Side-chain substitutions in an antibody Fv modelled against a Vibrio DUF4116 protein

The target is a DUF4116 domain-containing protein from Vibrio, possibly a single domain of it: MYRILPKCLLNQWHYEKLIKLNGVFLKWIPQEMKNYDLCFDALSSDGTLLKYVPNELIDKPMCYEALCRNNNARACVPDSLWDAHCERIIAKKLNGYHCSYI

The starting binder is an antibody Fv: VH: QVQLQESGPGLVKPSETLSLTCTVSGFSIRRNIWSWIRQPPGKGLEWIGYILSSGGTSFHSPLKSRVTISVDTSKNQFSLKLSSVTAADTAVYYCAKERIGYSDSSSAGSAFDYWGQGTLVTVSS VL: DIQMTQSPSSLSASVGDRVTITCRASENINKYLAWYQQKQGKAPKLLLYAASNLEDGVPSRFSGSGSGTDYTLTISSLQPEDFATYFCQHNGGSSWTFGQGTKLEIK

In silico complex, binder last:
Amino acid sequence: MYRILPKCLLNQWHYEKLIKLNGVFLKWIPQEMKNYDLCFDALSSDGTLLKYVPNELIDKPMCYEALCRNNNARACVPDSLWDAHCERIIAKKLNGYHCSYI
Amino acid sequence: QVQLQESGPGLVKPSETLSLTCTVSGFSIRRNIWSWIRQPPGKGLEWIGYILSSGGTSFHSPLKSRVTISVDTSKNQFSLKLSSVTAADTAVYYCAKERIGYSDSSSAGSAFDYWGQGTLVTVSS
Amino acid sequence: DIQMTQSPSSLSASVGDRVTITCRASENINKYLAWYQQKQGKAPKLLLYAASNLEDGVPSRFSGSGSGTDYTLTISSLQPEDFATYFCQHNGGSSWTFGQGTKLEIK
């Protein structure tokens, strides 16, 4: 199977595997190889990894994921994407509300 | 081309669990927030709760103790479970997509731009 | 929870009439308000968001205004396809509530 896959697909498969082991690897993945799903998956390890996501990929759902995982991701959320959902997520975590599981 | 479609049993016995699934097509479930909303026959709309694709949820306070919402990103689906149902839970149930500001200001709030067709769930012995 | 009260609960009007429906919130909702049209047997359709912004594909005869606690939906010249039930929705804060609806009937 691996012999018939293009190199770019094999590289993508390797990056996906690395991110599933630990999202911190996002830091060292080349910018051109970062796609939406890869970056989104990385945030499950730590929401502050949002700082390593290419700006053009950051959208509101990704910010919500980051905040749900770690309140400190607040510093990484672009001002233009900050909204009422972001506020609710922060308030819920501070009041013992949980983003349940993974 | 975004489409949402509810599925599940149309009849549920009192004290049992109502279970519905929303299948999303034409849009990635990761890229939005998803809600369940219900409407008792001849009455108004009641928001039940939402889910983020990460599994984070928020529920309408009176229903919170009975509601579970879950997401399956591999199937592009999200689901509702409402436990311990009574006749008061008879309603048309809608799944809905939140209008997130792809082209508008961050102050747009949580309006619902796409809805499923709705499915009637009757609670009866 | 924020209570949303619509007025009137129903009204009769003729094609060509100007129609105004109001929605009052129990506290300041800062224009976090949407309007929906629901025809019988169908899902609601979003008309306006953020109190006054027209959703794509909605006719320009629909408009919204208001601030604080008081909001209005206006249909400038009623068309046959506009006979439906209209709902407002508060969509800021932590819990979202709908008004009880306004049924618009043909006279």

The site is mostly helical. It includes an acidic and aromatic patch (Tyr36, Asp37, Phe40, Asp41), a stretch from Lys60 to Arg69, and a helical face bearing His85, Arg88, Ile89 and Lys92, with Tyr97 and Cys99 in a nearby loop. Target residues have no prefix, while H: and L: mark the binder's heavy and light chains, numbered sequentially rather than by an antibody scheme.

All structures here, and all verdicts on whether binding rises, falls or holds, come from computation rather than measurement. Each mutant is made from, and compared with, the best design so far, called the incumbent.

The first mutant, H:R31W, is strongly disfavored by the calculation. H:Arg31 in CDR-H1 packs against Tyr36, and with tryptophan there the Fv has no reliable placement. A rigid, neutral ring may be a poor replacement for a flexible cation on this acidic part of the target.

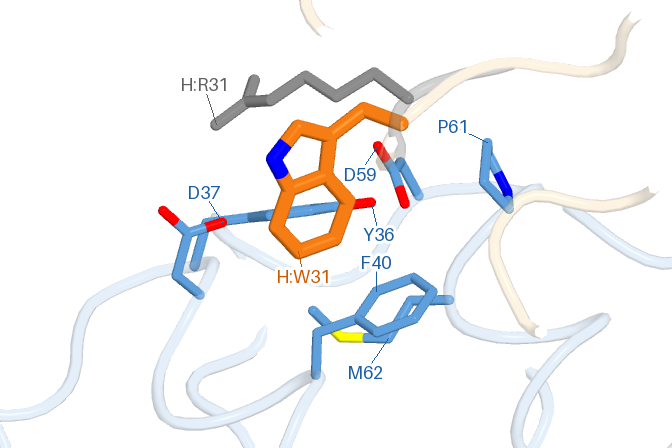
H:R31W is overlaid on the incumbent's pose near Tyr36, Asp37 and Asp59, with the old side chain gray, the new one orange and target residues blue. Here and below, any dashes link polar atoms that lie close in one sampled model; the discussion ignores those that don't recur across predictions.

H:G56F is predicted to boost binding greatly. H:Gly56 in CDR-H2 only grazes Cys68, Cys99 and Ser100, whereas phenylalanine packs against Cys68, Ile89, Lys92, Tyr97 and Cys99. The ring probably fills a largely nonpolar space that glycine leaves empty, outweighing the lost packing of L:Ser94 on Arg88. This mutant becomes the incumbent.

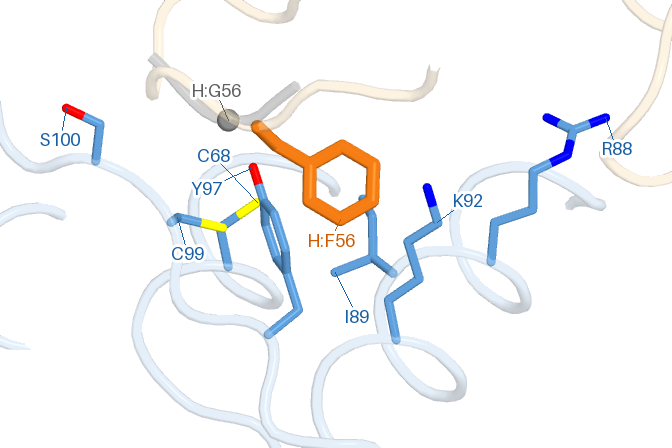
H:G56F is shown among Cys68, Ile89, Lys92, Tyr97 and Cys99.

With H:D104N, predicted binding is essentially unchanged. The CDR-H3 aspartate has no persistent target contact. The asparagine forms a backbone-to-backbone hydrogen bond with Ser80, but H:Ser58 loses its bond to Lys92, and the two effects may cancel. The incumbent stays.

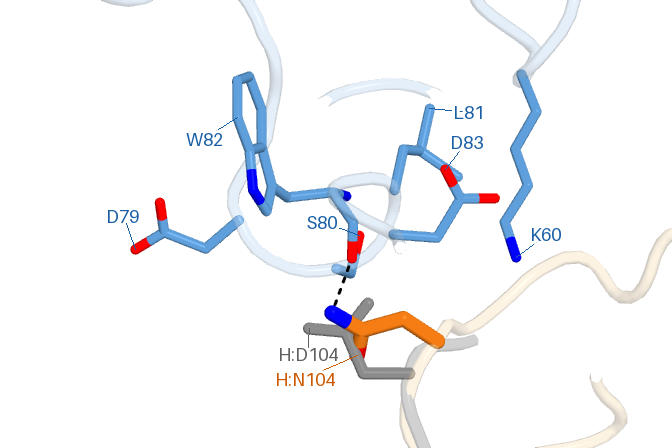
H:D104N is shown near Asp79, Ser80 and Leu81.

The pair H:R30S and H:F56G underperforms badly in silico and yields no dependable pose. H:Arg30 forms salt bridges with Asp37 and Asp41 and packs on Phe40, but serine has neither its charge nor its reach. Glycine also removes the ring just gained. Since the starting design docks with H:Gly56, losing the arginine probably adds to the damage, though it is not tested alone.

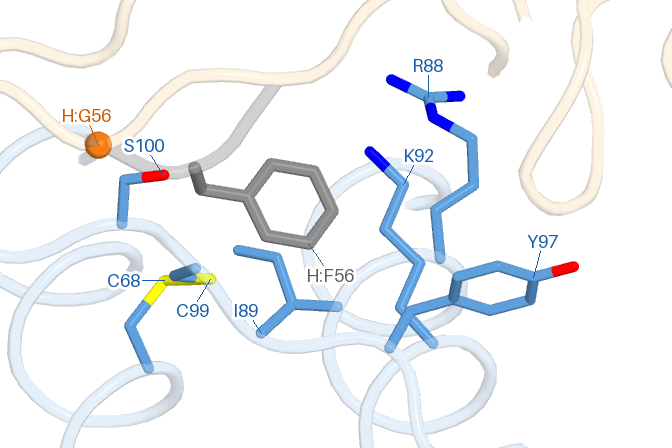
H:F56G is shown with Cys68, Ile89, Lys92 and Tyr97.

Combining H:R31K, H:G101L, H:S103P and L:G92H is predicted to diminish binding sharply. Lysine still packs on Tyr36, and leucine keeps the glycine's backbone hydrogen bond to Lys60. Proline merely brushes Ser80, and L:His92, like the glycine before it, makes no lasting contact. H:Tyr102 gains packing on Leu81, while H:Ser110 loses its hydrogen bond to His85. These modest shifts do not explain so large a drop.

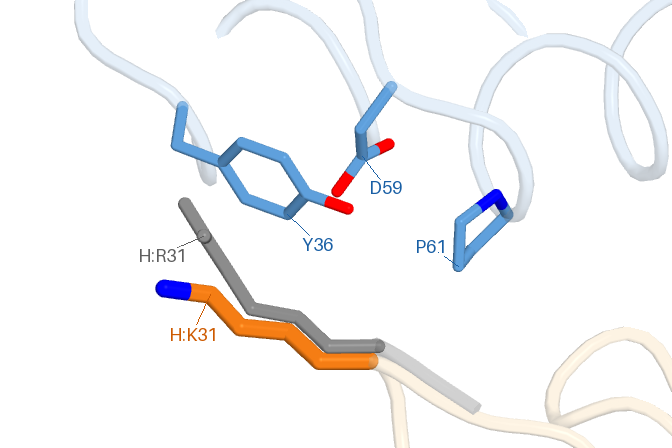
H:R31K is shown beside Tyr36, Asp59 and Pro61.

The calculation strongly disfavors the mutant carrying H:F56V, H:S58N, H:G101V and L:S94R. No trustworthy pose emerges, so only the old contacts can guide us. Valine offers less packing surface than H:Phe56, the bonds from H:Ser58 to Lys92 and from H:Gly101 to Lys60 are put at risk, and the new arginine could be repelled by Arg88. Any of these might contribute.

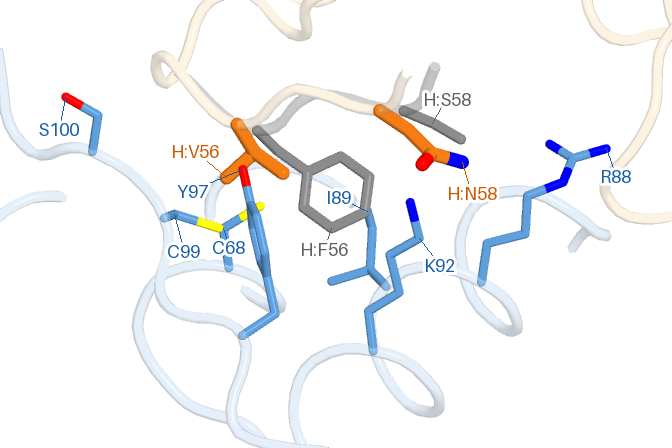
H:F56V and H:S58N are overlaid on the incumbent's pose near Cys68, Ile89, Lys92 and Tyr97.

H:G101Y alone underperforms by a wide margin in silico, leaving the pose uncertain. The glycine bonds to Lys60 through its backbone. It may permit a loop shape or a close approach that larger residues hinder, which would also fit the mutants containing leucine and valine here.

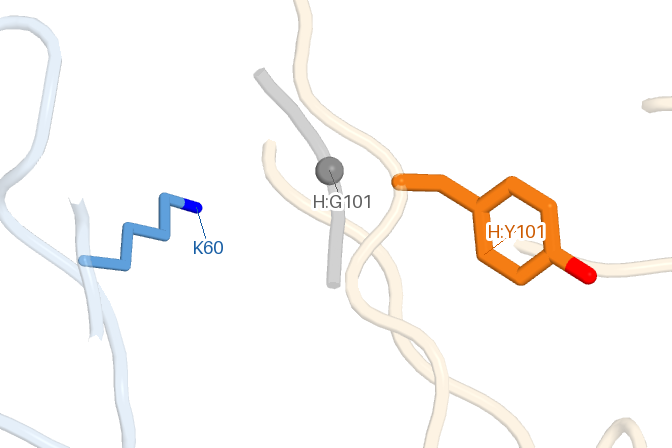
H:G101Y is shown next to Lys60.

For H:E98Y, the prediction is a steep fall in binding. H:Glu98 in CDR-H3 packs on His85 and hydrogen-bonds to it, while the tyrosine mutant cannot be placed with confidence. A carboxylate is a good partner for a histidine ring, and a bulky phenol probably cannot reproduce that geometry.

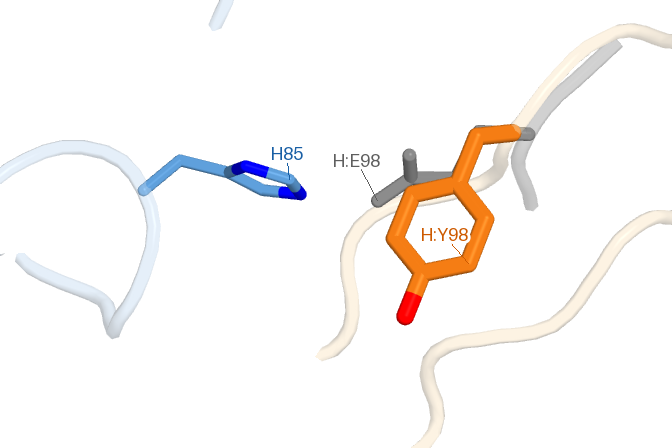
H:E98Y is overlaid on the incumbent's pose beside His85.

H:R31N is heavily disfavored by the calculation. The arginine's packing on Tyr36 gives way to a complex with no settled pose. Both a large and a small neutral replacement have now fared poorly, and so has lysine, albeit with other substitutions. The position may therefore need arginine's particular combination of length, charge and flat guanidinium group.

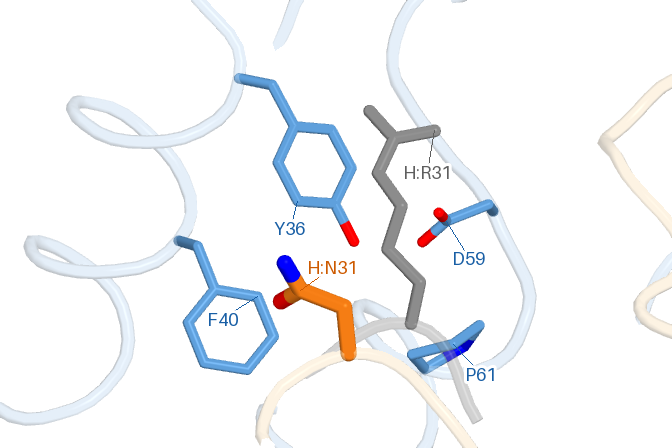
H:R31N is shown near Tyr36, Phe40 and Asp59.

H:S103G performs on a par with the incumbent in silico and is not adopted. Neither serine nor glycine holds a contact with the target, and new packing of H:Tyr102 on Leu81 brings no clear benefit. This side chain appears dispensable.

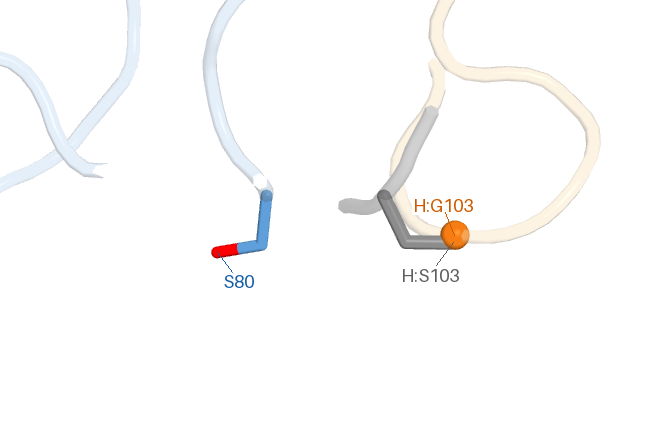
H:S103G is shown near Ser80.

Together, H:G55W, H:S58Y, H:D104I and L:W96Q are predicted to diminish binding. Where H:Gly55 only skims Tyr97 and Ser100, tryptophan packs on Cys68 and hydrogen-bonds to Glu65, as H:Ser53 now does too. However, H:Ser54 loses Cys68, and both H:Phe56 and H:Thr57 lose Tyr97. H:Tyr58 gives up the bond to Lys92, L:Gln96 gives up packing on His85 and Arg88, and position H:104 still makes no stable contact. The gains seem to cost too many established interactions.

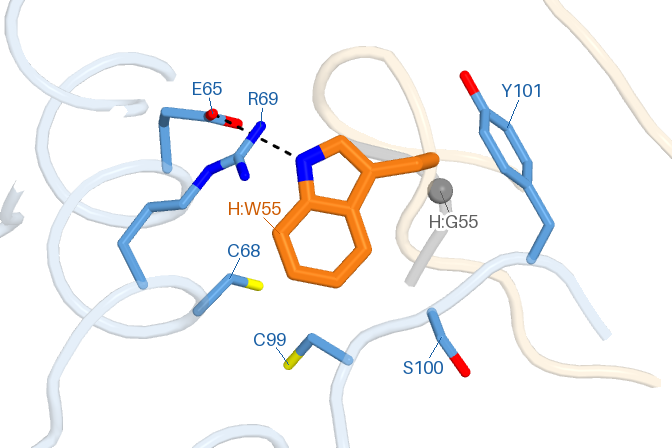
H:G55W is shown with Glu65, Cys68 and Arg69.

The double substitution H:L52F and H:S58D is favored by the calculation. H:Leu52 packs on Tyr64, and the broader phenylalanine also reaches His85 and Ile89. Aspartate turns the serine's hydrogen bond with Lys92 into a salt bridge. In addition, H:Ser54 gains a backbone hydrogen bond to Arg69, and framework H:Val71 packs on Ile102. Better filling and matched charge are both plausible causes, but their shares cannot be separated. The pair is carried forward in the new incumbent.

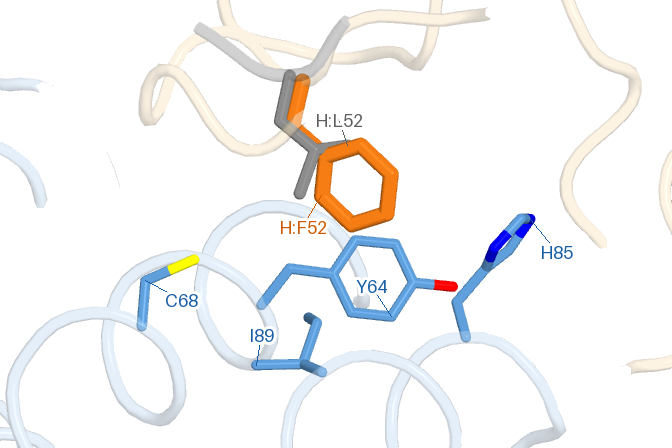
H:L52F is shown with Tyr64, His85 and Ile89.

H:S105D leaves predicted binding about where it is. The serine lightly touches Ser80 and Trp82, and the aspartate has no consistent contact. Like its neighbours H:103 and H:104, this position seems peripheral, and the incumbent stands.

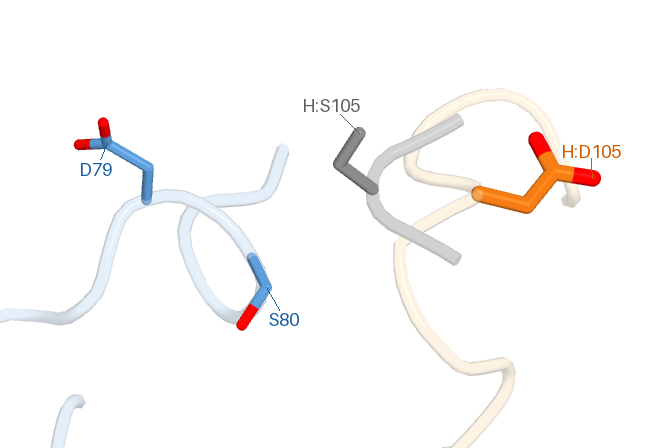
H:S105D is shown near Asp79 and Ser80.

A mutant with H:R30K, H:I33L, H:Y50R and L:G93V underperforms severely in silico. The pose shifts. Lysine keeps the salt bridge to Asp41 but loses Asp37, Tyr36 and Phe40, while leucine keeps Tyr64 but loses His85. H:Arg50 trades the tyrosine's packing on His85 for a hydrogen bond and sits close to the like-charged Arg88. L:Val93 retains the backbone bond to Arg88 and adds packing on Glu87. Elsewhere, H:Phe52, H:Ser54 and H:Gly55 lose contacts with His85, Cys68 and Tyr97, respectively. Reduced packing and charge repulsion probably both contribute.

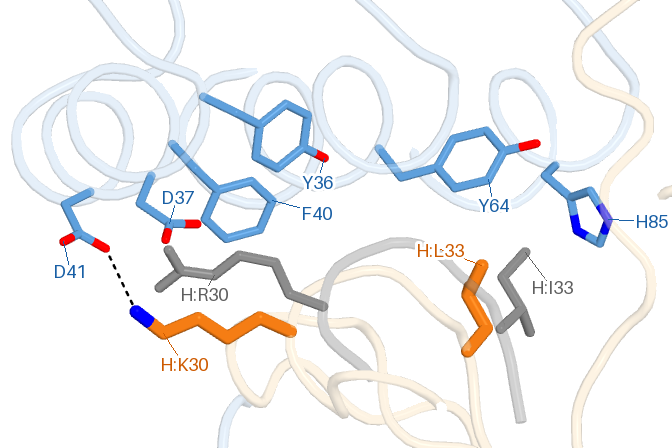
H:R30K and H:I33L are shown with Asp37, Phe40, Asp41, Tyr64 and His85.

The combination of H:I33V, H:A111P, L:S94V and L:W96Y outperforms the incumbent in silico and replaces it. H:Val33 preserves the isoleucine's packing on Tyr64 and His85, and L:Val94 packs on Arg88, which serine hardly reaches. H:Pro111, like the alanine, has no steady target contact, though it may stiffen CDR-H3. L:Tyr96 only grazes His85, surrendering the tryptophan's packing there and on Arg88. H:Tyr50 gains a hydrogen bond to His85, while H:Thr57 loses one to Tyr97 and L:Gly93 one to Arg88. This mixed balance does not single out a cause.

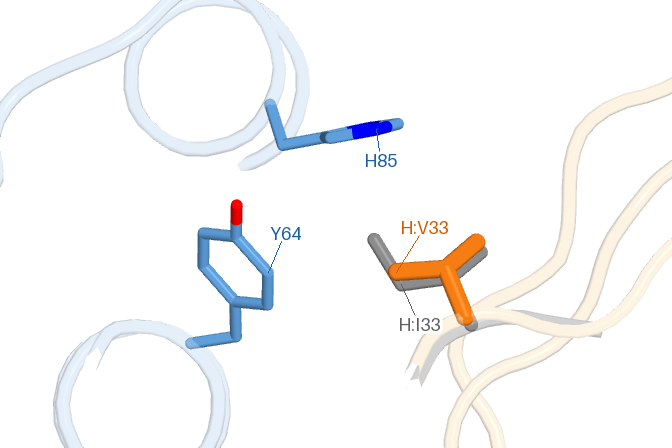
H:I33V is shown beside Tyr64 and His85.

That mutant is the best design overall, with a confidently modelled interface and far better predicted binding than the start. It carries H:I33V, H:L52F, H:G56F, H:S58D, H:A111P, L:S94V and L:W96Y.

Its sequence is: VH: QVQLQESGPGLVKPSETLSLTCTVSGFSIRRNVWSWIRQPPGKGLEWIGYIFSSGFTDFHSPLKSRVTISVDTSKNQFSLKLSSVTAADTAVYYCAKERIGYSDSSSAGSPFDYWGQGTLVTVSS VL: DIQMTQSPSSLSASVGDRVTITCRASENINKYLAWYQQKQGKAPKLLLYAASNLEDGVPSRFSGSGSGTDYTLTISSLQPEDFATYFCQHNGGVSYTFGQGTKLEIK

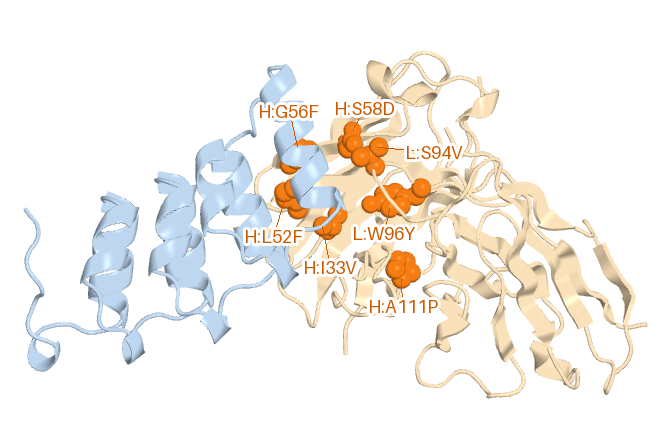
The final complex is shown with the target pale blue, the binder pale orange and the side chains that differ from the start as orange spheres.

For this target, the predictions most clearly favor an aromatic ring at H:56, packed among Cys68, Ile89, Lys92, Tyr97 and Cys99. They also favor keeping arginine at H:30 for Asp37 and Asp41, arginine at H:31 against Tyr36, glutamate at H:98 for His85, and glycine at H:101 beside Lys60, where H:Ile100 also packs. With support only from combined substitutions, they favor phenylalanine at H:52 and a beta-branched residue at H:33 against Tyr64, tyrosine at H:50 on His85, aspartate at H:58 facing Arg88 and Lys92, and valine at L:94 on Arg88.

The modelled results argue against bulk at H:98 or H:101 and, less certainly, against positive charge near Arg88 or CDR-H2 changes that loosen the hold on Tyr97. The single substitutions tried from H:103 to H:105 make little predicted difference.